# Fitting a nanobody to a lysine-rich site on a bacterial alkylphosphonate uptake protein

This site on the bacterial alkylphosphonate uptake protein mixes hydrophobic side chains, exposed backbone and flexible lysines. A binder has to cover the greasy surface while giving any polar groups it buries a substitute for water. The lysines are both things at once, with a hydrocarbon stem and a charged tip.

Target sequence: MWRDYNWDSEDENKVELVVKDCNWNVLSNWDTVMATKDLKVKGGADIKRWDKFKNIRLTDNTEEIESGKMVLRTEFFKKI

Starting nanobody: QVQLVETGGGLVQPGGSLKLSCAASGSDSPIDIMGWYRQAPGKQRELVATMDSGGGTKSEDSVKGRFTISRDNAKNTVYLQMNSLKPEDTAVYYCNALLYEDVALRYWGQGTQVTVSS

Modelled complex:
């Protein structure tokens, strides 16, 4: 289930944010992650367990990362 | 693959109005959230307004009362009526579309320039 993220609430008083994978490993920009379960994708090919996603980008939402057009919930991905 | 095409940008005087349009094509599924972001030179891209398929909206405080977002779900088209335009509204305006499931897919348009200047 996707969170209601307020994209316009991030202002100049940002707090340093740490994004972690499903195993509590710290994620960084450009890391590679792997799906830990099958995931449905609306308008695209479904993700299968063990599919890999390179060159992730961190966001201001610590529960999400991005890869290409995809917004990925960190609880379903592990750093590799 | 969703493609987004923006129209309606241009040069306008302070206090003037513009209406932006963004048509989405290539989606077999309904688009869950459509909206508008903007980016002024040297600034980060910021949310302007979004609308979900049921009519729920979010908008930036600085544009409330001046900008109105609307959608035609049958045409997969989102609009932004911009009134009482100010020089600070000058930016490239980007259409955005989001398709939700376990993973969300986010699409961006090419952007349309809005310039508010006397």
């Amino acid at each position: 289930m996707w969170r209601d993220y307020n994209w316009d609430s991030e202002d100049e008083n940002k707090v340093e944010l740490v994004v972690k994978d499903c195993n509590w490993n710290v994620l960084s920009n450009w890391d590679t992650v792997m799906a830990t379960k099958d995931l449905k994708v609306k308008g695209g090919a479904d993700i299968k367990r063990w599919d890999k996603f390179k060159n992730i980008r961190l966001t201001d939402n610590t529960e999400e990362i991005e890869s290409g057009k995809m917004v990925l919930r960190t609880e379903f991905f592990k750093k590799i | 693959q969703v493609q987004l095409v923006e129209t309606g940008g241009g040069l306008v005087q302070p206090g003037g109005s513009l209406k932006l349009s963004c048509a989405a094509s290539g989606s077999d599924s309904p688009i869950d959230i459509m909206g508008w972001y903007r980016q002024a030179p040297g600034k980060q891209r910021e949310l302007v307004a979004t609308m979900d398929s049921g009519g729920g909206t979010k908008s930036e405080d600085s544009v409330k009362g001046r900008f109105t977002i609307s959608r035609d779900n049958a045409k997969n088209t989102v609009y932004l009526q911009m009134n009482s335009l100010k020089p600070e509204d000058t930016a490239v305006y980007y259409c955005n579309a989001l398709l939700y499931e376990d993973v969300a897919l986010r699409y961006w348009g090419q952007g349309t320039q809005v310039t508010v200047s006397s």

All structures and outcomes here are computed predictions, and none has been checked by experiment. Numbering runs sequentially along each chain and follows no antibody scheme.

At the start, the binder's CDR3 makes backbone hydrogen bonds from Asp102 and Val103 to target Lys40, from Ala104 to target Val71, and from Arg106 to target Lys69. The Val103 side chain sits among the target's Leu39, Val41, Ile47, Met70 and Leu72. In CDR1, Ser29, Pro30 and Asp32 gather around target Lys42. Each mutant is made from, and compared with, the best design so far, called the working design. Edits always refer to the binder.

## 1. S29Y + K58R

With S29Y + K58R, predicted binding is stronger. Binder Ser29 rests against target Lys42, and Tyr29 extends that contact to Gly43. In CDR2, Lys58 grazes target Tyr5, whereas Arg58 has no lasting partner. The pose shifts, bringing binder Leu105 against target Gly43 and removing the hydrogen bond from binder Pro30 to target Lys42.

A flat ring plausibly suits a lysine stem and the exposed backbone of a glycine, though neither edit is tested alone. Both enter the working design.

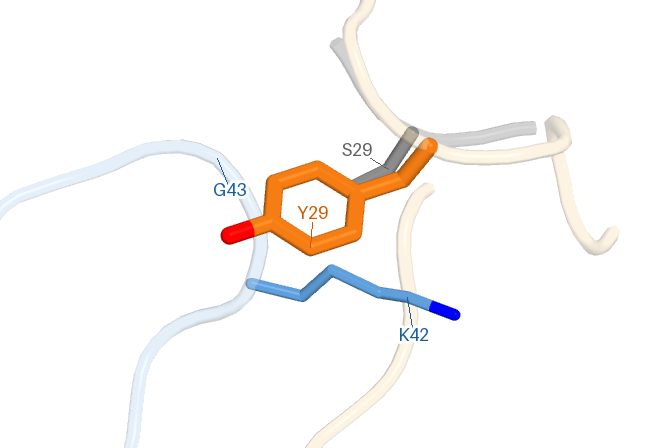
S29Y beside target Lys42 and Gly43, with the old side chain in gray, the new one in orange and target residues in blue. Dashes in these pictures mark polar contacts in a single prediction; the text counts only contacts that most of the models share.

## 2. R106Y + Y107I

R106Y + Y107I gives a far poorer predicted binder. In the working design, Arg106 pairs its backbone with target Lys69, and Tyr107 lies against the same lysine. The mutant cannot be placed reliably, so its contacts are unknown. Losing either the positive charge or the ring at 107 could loosen this end of CDR3.

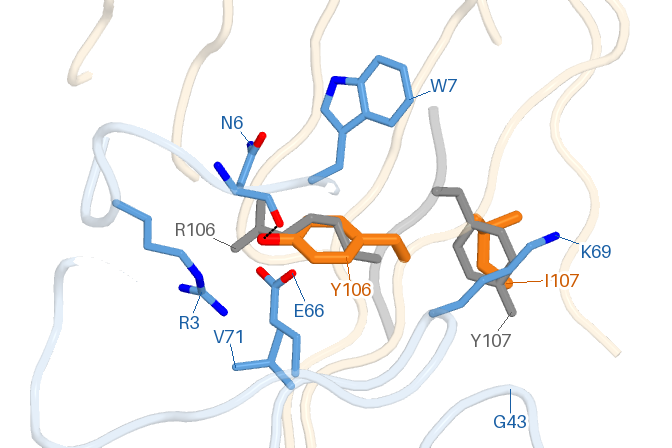
R106Y + Y107I with nearby target residues, including Glu66, Lys69 and Val71.

## 3. I33T + L99D + D102E

Predicted affinity is much lower for I33T + L99D + D102E. Beforehand, binder Ile33 has no stable contact, Leu99 leans on target Lys42, and Asp102 engages target Leu39 and Lys40. Afterward, no trustworthy pose emerges. Aspartate near a lysine may sound attractive, but it gives up leucine's nonpolar surface and is costly to bury. That is only one possible cause among the three edits.

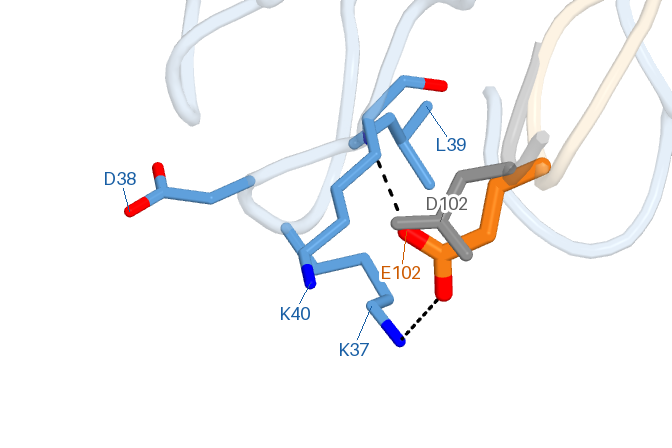
D102E alongside target Lys37, Asp38, Leu39 and Lys40.

## 4. P30I + I33Y + D102Y

The combination P30I + I33Y + D102Y is expected to hurt badly. Binder Pro30 only brushes target Lys42 and Ile33 has no steady partner, while Asp102 hydrogen-bonds to the backbone of target Lys40. Position 102 therefore has the most to lose, although the mutant yields no dependable complex in which to check this.

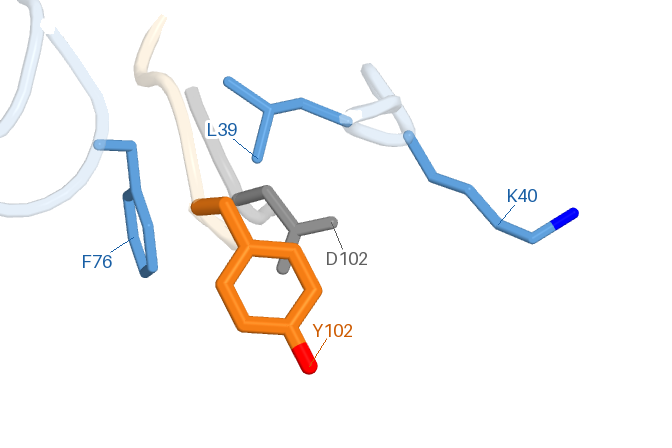
D102Y with target Leu39, Lys40 and Phe76.

## 5. D32G + D102P + R106Q

D32G + D102P + R106Q makes predicted binding far weaker, and its binding geometry is unresolved. Glycine cannot keep the salt bridge from binder Asp32 to target Lys42. Proline constrains the backbone where binder Asp102 pairs with target Lys40, and Gln106 removes a charge beside target Lys69. Any of these could contribute.

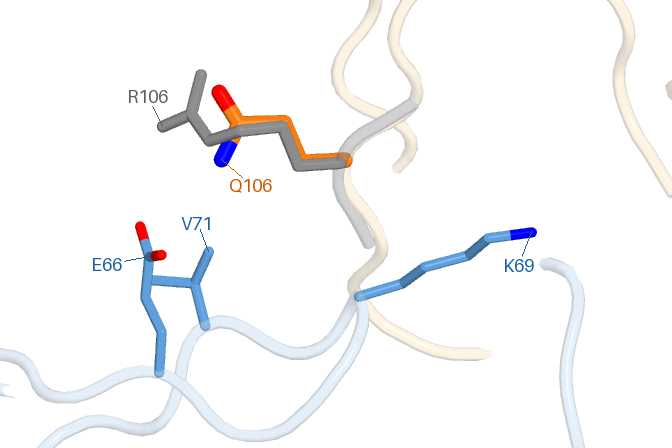
R106Q, laid onto the earlier design's pose, near target Glu66, Lys69 and Val71.

## 6. L99F + E101M

L99F + E101M is predicted to be harmful. Binder Phe99 touches target Lys42 as leucine does, and Met101 keeps glutamate's contact with target Lys40 while adding Lys42. Binder Pro30 regains its hydrogen bond to target Lys42, but Leu105 leaves target Gly43.

Perhaps the added hydrophobic surface fails to repay the loss of a negative charge among lysines, or the larger ring crowds the loop. Neither edit is kept.

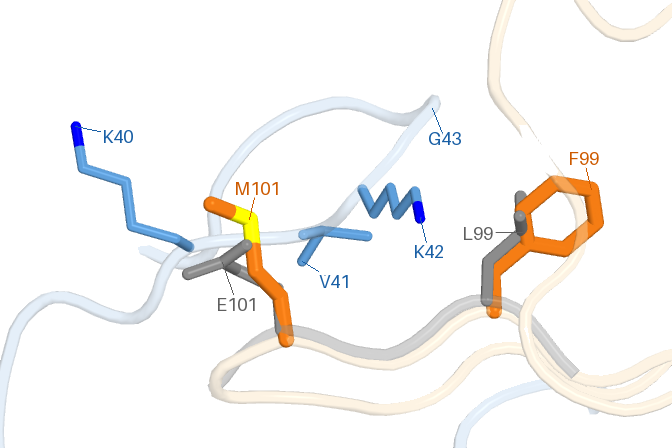
L99F + E101M against target Lys40, Val41, Lys42 and Gly43.

## 7. Y29E + D102W

For Y29E + D102W, predicted affinity is much lower. The edits remove the binder's ring from target Lys42 and Gly43 and put a bulky indole where a small acid meets target Leu39 and Lys40. With no credible pose for the mutant, both lost packing and crowding remain possible explanations.

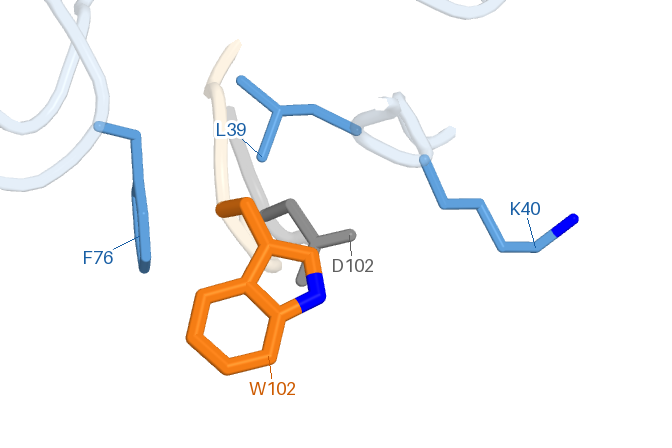
D102W near target Leu39, Lys40 and Phe76.

## 8. V103T + R106E

V103T + R106E is a far poorer predicted binder, with no well-defined placement on the target. Threonine resembles valine in shape, but would bring a hydroxyl into the target's hydrophobic cluster around Val41, Met70 and Leu72. Glu106 reverses the binder's charge where its backbone meets target Lys69. Both are plausible penalties, and this mutant cannot separate them.

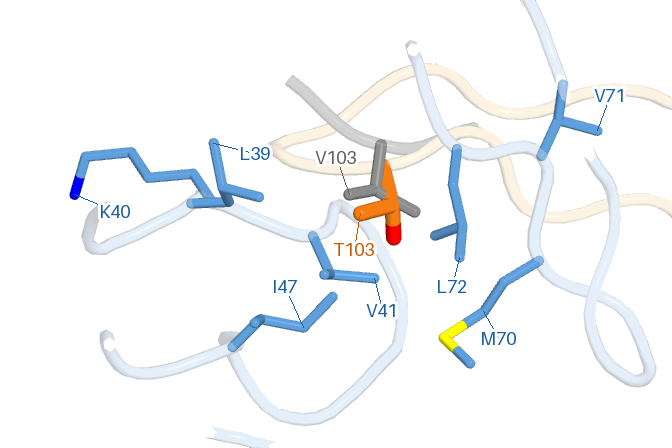
V103T, superimposed on the earlier design's pose, among target residues including Leu39, Val41, Ile47, Met70 and Leu72.

## 9. I33Y

On its own, I33Y is predicted to be harmless, leaving binding about the same. Neither isoleucine nor tyrosine at this CDR1 position holds a contact with the target, which fits the lack of effect. The working design keeps Ile33.

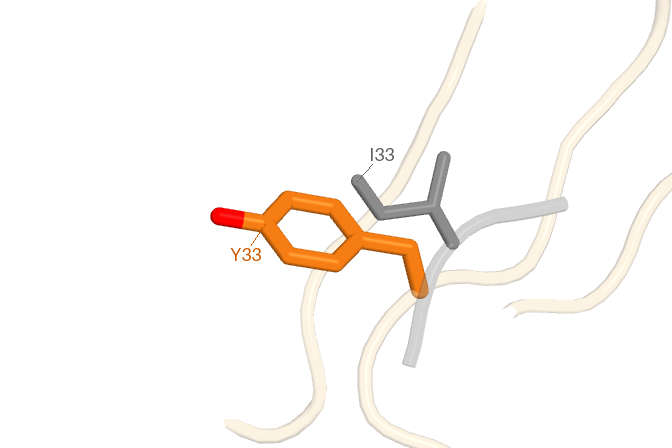
I33Y, with no target residue close enough to draw.

## 10. P30I

P30I is expected to help, and it joins the working design. Binder Pro30 skims target Lys42 while Ile30 makes no steady contact, so direct interactions do not explain the gain. Releasing proline's backbone restraint may let CDR1 settle more favorably.

Since neither P30I nor I33Y hurts alone, D102Y becomes the likeliest source of trouble in mutant 4.

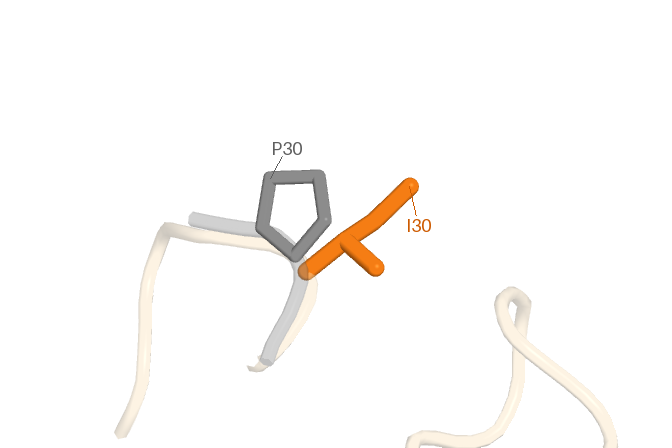
P30I, with no target residue within drawing range.

## 11. E101Q + L105W + R106L

Predicted binding is weaker with E101Q + L105W + R106L. Binder Gln101 stays on target Lys40 and adds a backbone hydrogen bond to Trp2. Binder Trp105 retains target Val41 and Met70, trades Gly43 for Lys69, and hydrogen-bonds to the Lys42 backbone. Binder Leu106 preserves the backbone pairing with target Lys69 and reaches Trp7 and Val71. Even binder Tyr100 gains a backbone hydrogen bond, to target Lys42.

These added contacts do not account for the decline. The removed charges or the cost of accommodating tryptophan may outweigh them.

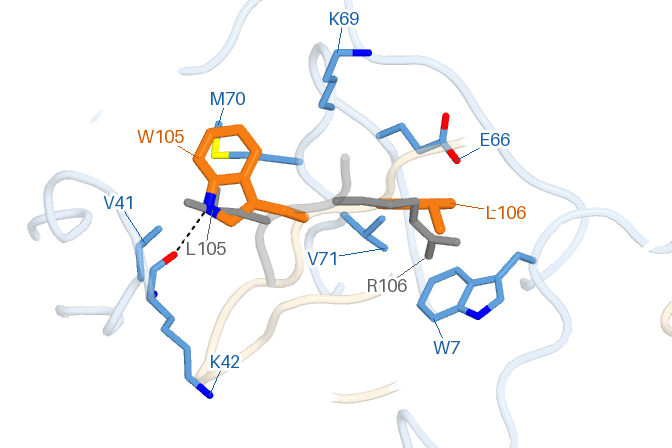
L105W + R106L with target residues including Trp7, Val41, Lys42, Lys69, Met70 and Val71.

## 12. I31M + I33Y + Y100V

I31M + I33Y + Y100V has higher predicted affinity, and all three edits carry forward. Binder position 31 has no stable contact before or after. Ile33 by now grazes target Trp2 and Arg3, which Tyr33 does not, and Val100 only brushes target Lys42, as Tyr100 does.

The new packing is next door, between binder Glu101 and target Val41, which suggests an indirect adjustment of the loops. I33Y is neutral in mutant 9, but no single edit can be credited here.

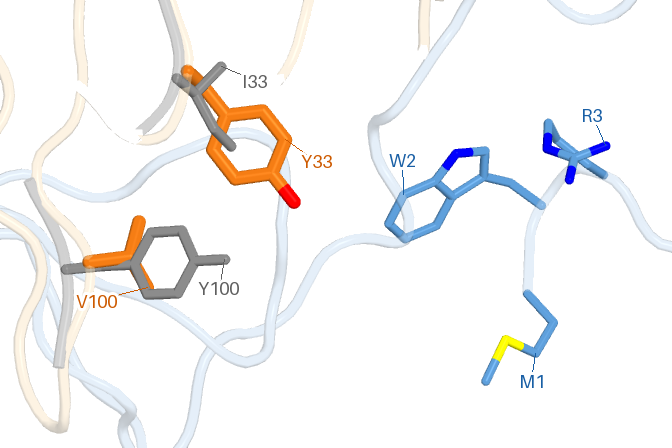
I33Y + Y100V with target Met1, Trp2 and Arg3.

## 13. D102E

D102E leaves predicted affinity essentially unchanged. Binder Glu102 preserves aspartate's packing against target Leu39 and Lys40 and its hydrogen bonds to the Lys40 backbone. It also reaches target Lys37 for a salt bridge, whose benefit may be offset by desolvating and ordering flexible side chains.

Asp102 stays in the working design. This tolerance also points toward I33T or L99D as the problem in mutant 3.

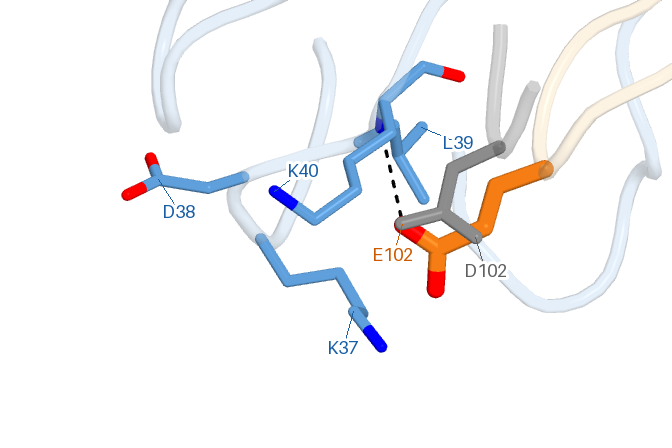
D102E next to target Lys37, Asp38, Leu39 and Lys40.

## 14. D32E + D102Y

D32E + D102Y is predicted to be very harmful. Binder Glu32 maintains the salt bridge to target Lys42. Tyr102 still touches target Leu39 and Lys40 and adds Phe76, but its hydrogen bonds to the Lys40 backbone are gone. Binder Glu101 also loses target Val41.

Together with mutant 4, this suggests that aromatic packing is a poor substitute for those hydrogen bonds, although D32E may share the blame.

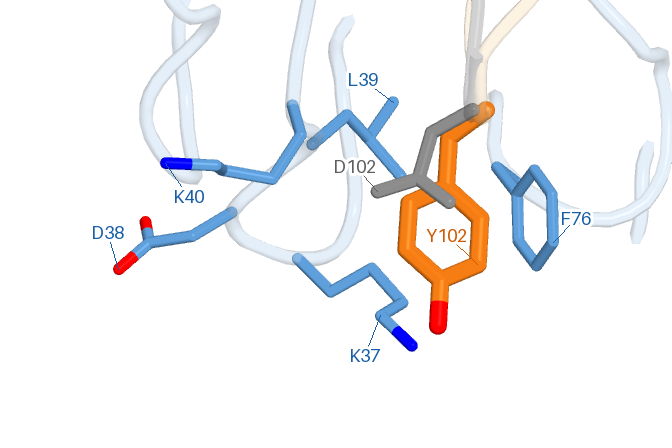
D102Y with target Lys37 through Lys40 and Phe76.

## 15. Y29F + D32E + L105F

Predicted binding is far weaker for Y29F + D32E + L105F. In the working design, Tyr29 covers target Lys42 and Gly43, Asp32 pairs with that lysine, and Leu105 fits among target Val41, Gly43, Lys69 and Met70. The mutant has no reliable pose. Each edit looks conservative, but a missing hydroxyl, a longer acid and a wider hydrophobe all bear on the same target loop and may spoil the fit.

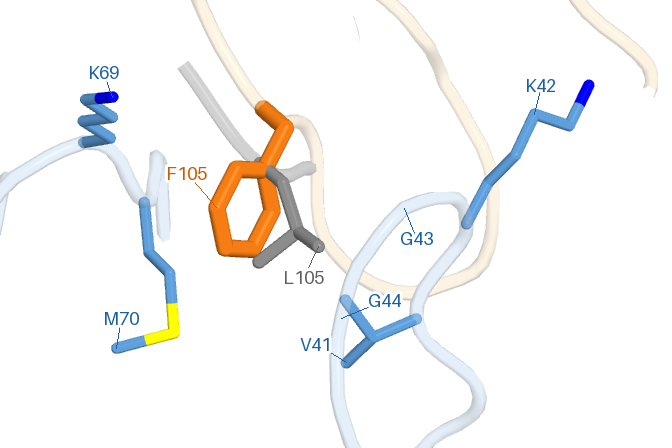
L105F among target Val41 through Gly44, Lys69 and Met70.

## 16. L99I + D102E + Y107T

L99I + D102E + Y107T is a poorer predicted binder. Binder Ile99 remains against target Lys42 and Glu102 again bridges to target Lys37, but Thr107 loses tyrosine's contact with target Lys69, and the pose shifts. Because D102E alone is neutral, the missing ring is a reasonable suspect, though the altered branching at 99 could also matter.

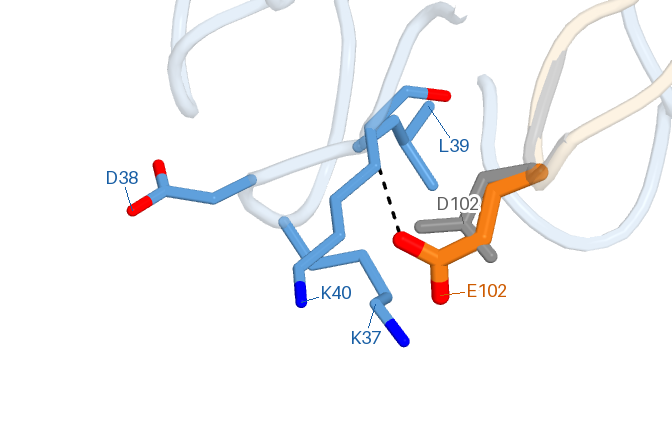
D102E beside the target segment from Lys37 to Lys40.

## 17. V100I + R106P

V100I + R106P is expected to hurt severely, and no convincing complex emerges. Binder Val100 has only a glancing contact with target Lys42. Arg106, in the current working design, forms a salt bridge with target Glu66 as well as its backbone bond to Lys69. Proline has neither the charge nor a backbone NH, making it the more likely cause.

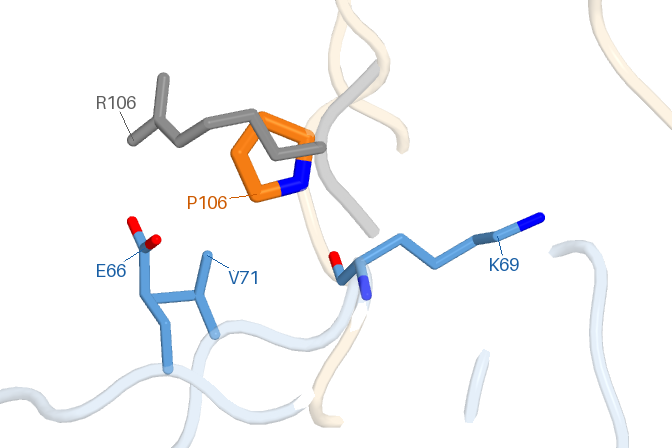
R106P, overlaid on the earlier design's pose, with target Glu66, Lys69 and Val71.

## The final design and what the target wants

The best design is mutant 12, which carries S29Y + P30I + I31M + I33Y + K58R + Y100V. Its predicted binding is far stronger than that of the starting nanobody, though confidence in the modelled interface is moderate.

Final sequence: QVQLVETGGGLVQPGGSLKLSCAASGSDYIMDYMGWYRQAPGKQRELVATMDSGGGTRSEDSVKGRFTISRDNAKNTVYLQMNSLKPEDTAVYYCNALLVEDVALRYWGQGTQVTVSS

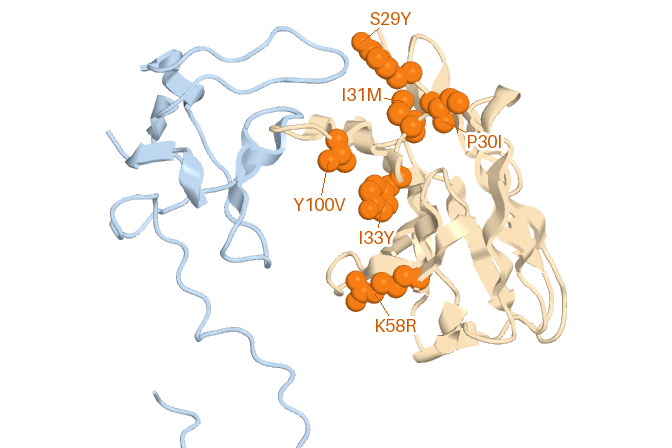
The whole final complex, with the target in pale blue, the binder in pale orange and side chains that differ from the start as orange spheres.

The predictions favor a CDR3 whose backbone pairs with the target's, through binder positions 102 and 103 to target Lys40, 104 to Val71, and 106 to Lys69. Within that stretch, they favor aspartate or glutamate at 102 and the aliphatic Val103 and Leu105 against the target's patch around Val41 and Met70. Binder Arg106 complements target Glu66, and Tyr107 covers target Lys69. Every mutant altering 103, 105, 106 or 107 fares worse, although always with other edits present.

Around the target's Lys40 to Gly43 loop, the favored arrangement combines negative charge from binder Asp32 and Glu101 with packing from Tyr29 and Leu99. The room for predicted improvement appears to lie at the rim, in CDR1 and other positions with little direct contact.

The models argue against aromatics at 102, proline in the paired backbone, polar replacements at 99 or 103, and larger rings at 105, with the caveat that these lessons come from combined edits. An extra contact is not enough to justify an edit, especially if it costs a hydrogen bond to the target's backbone.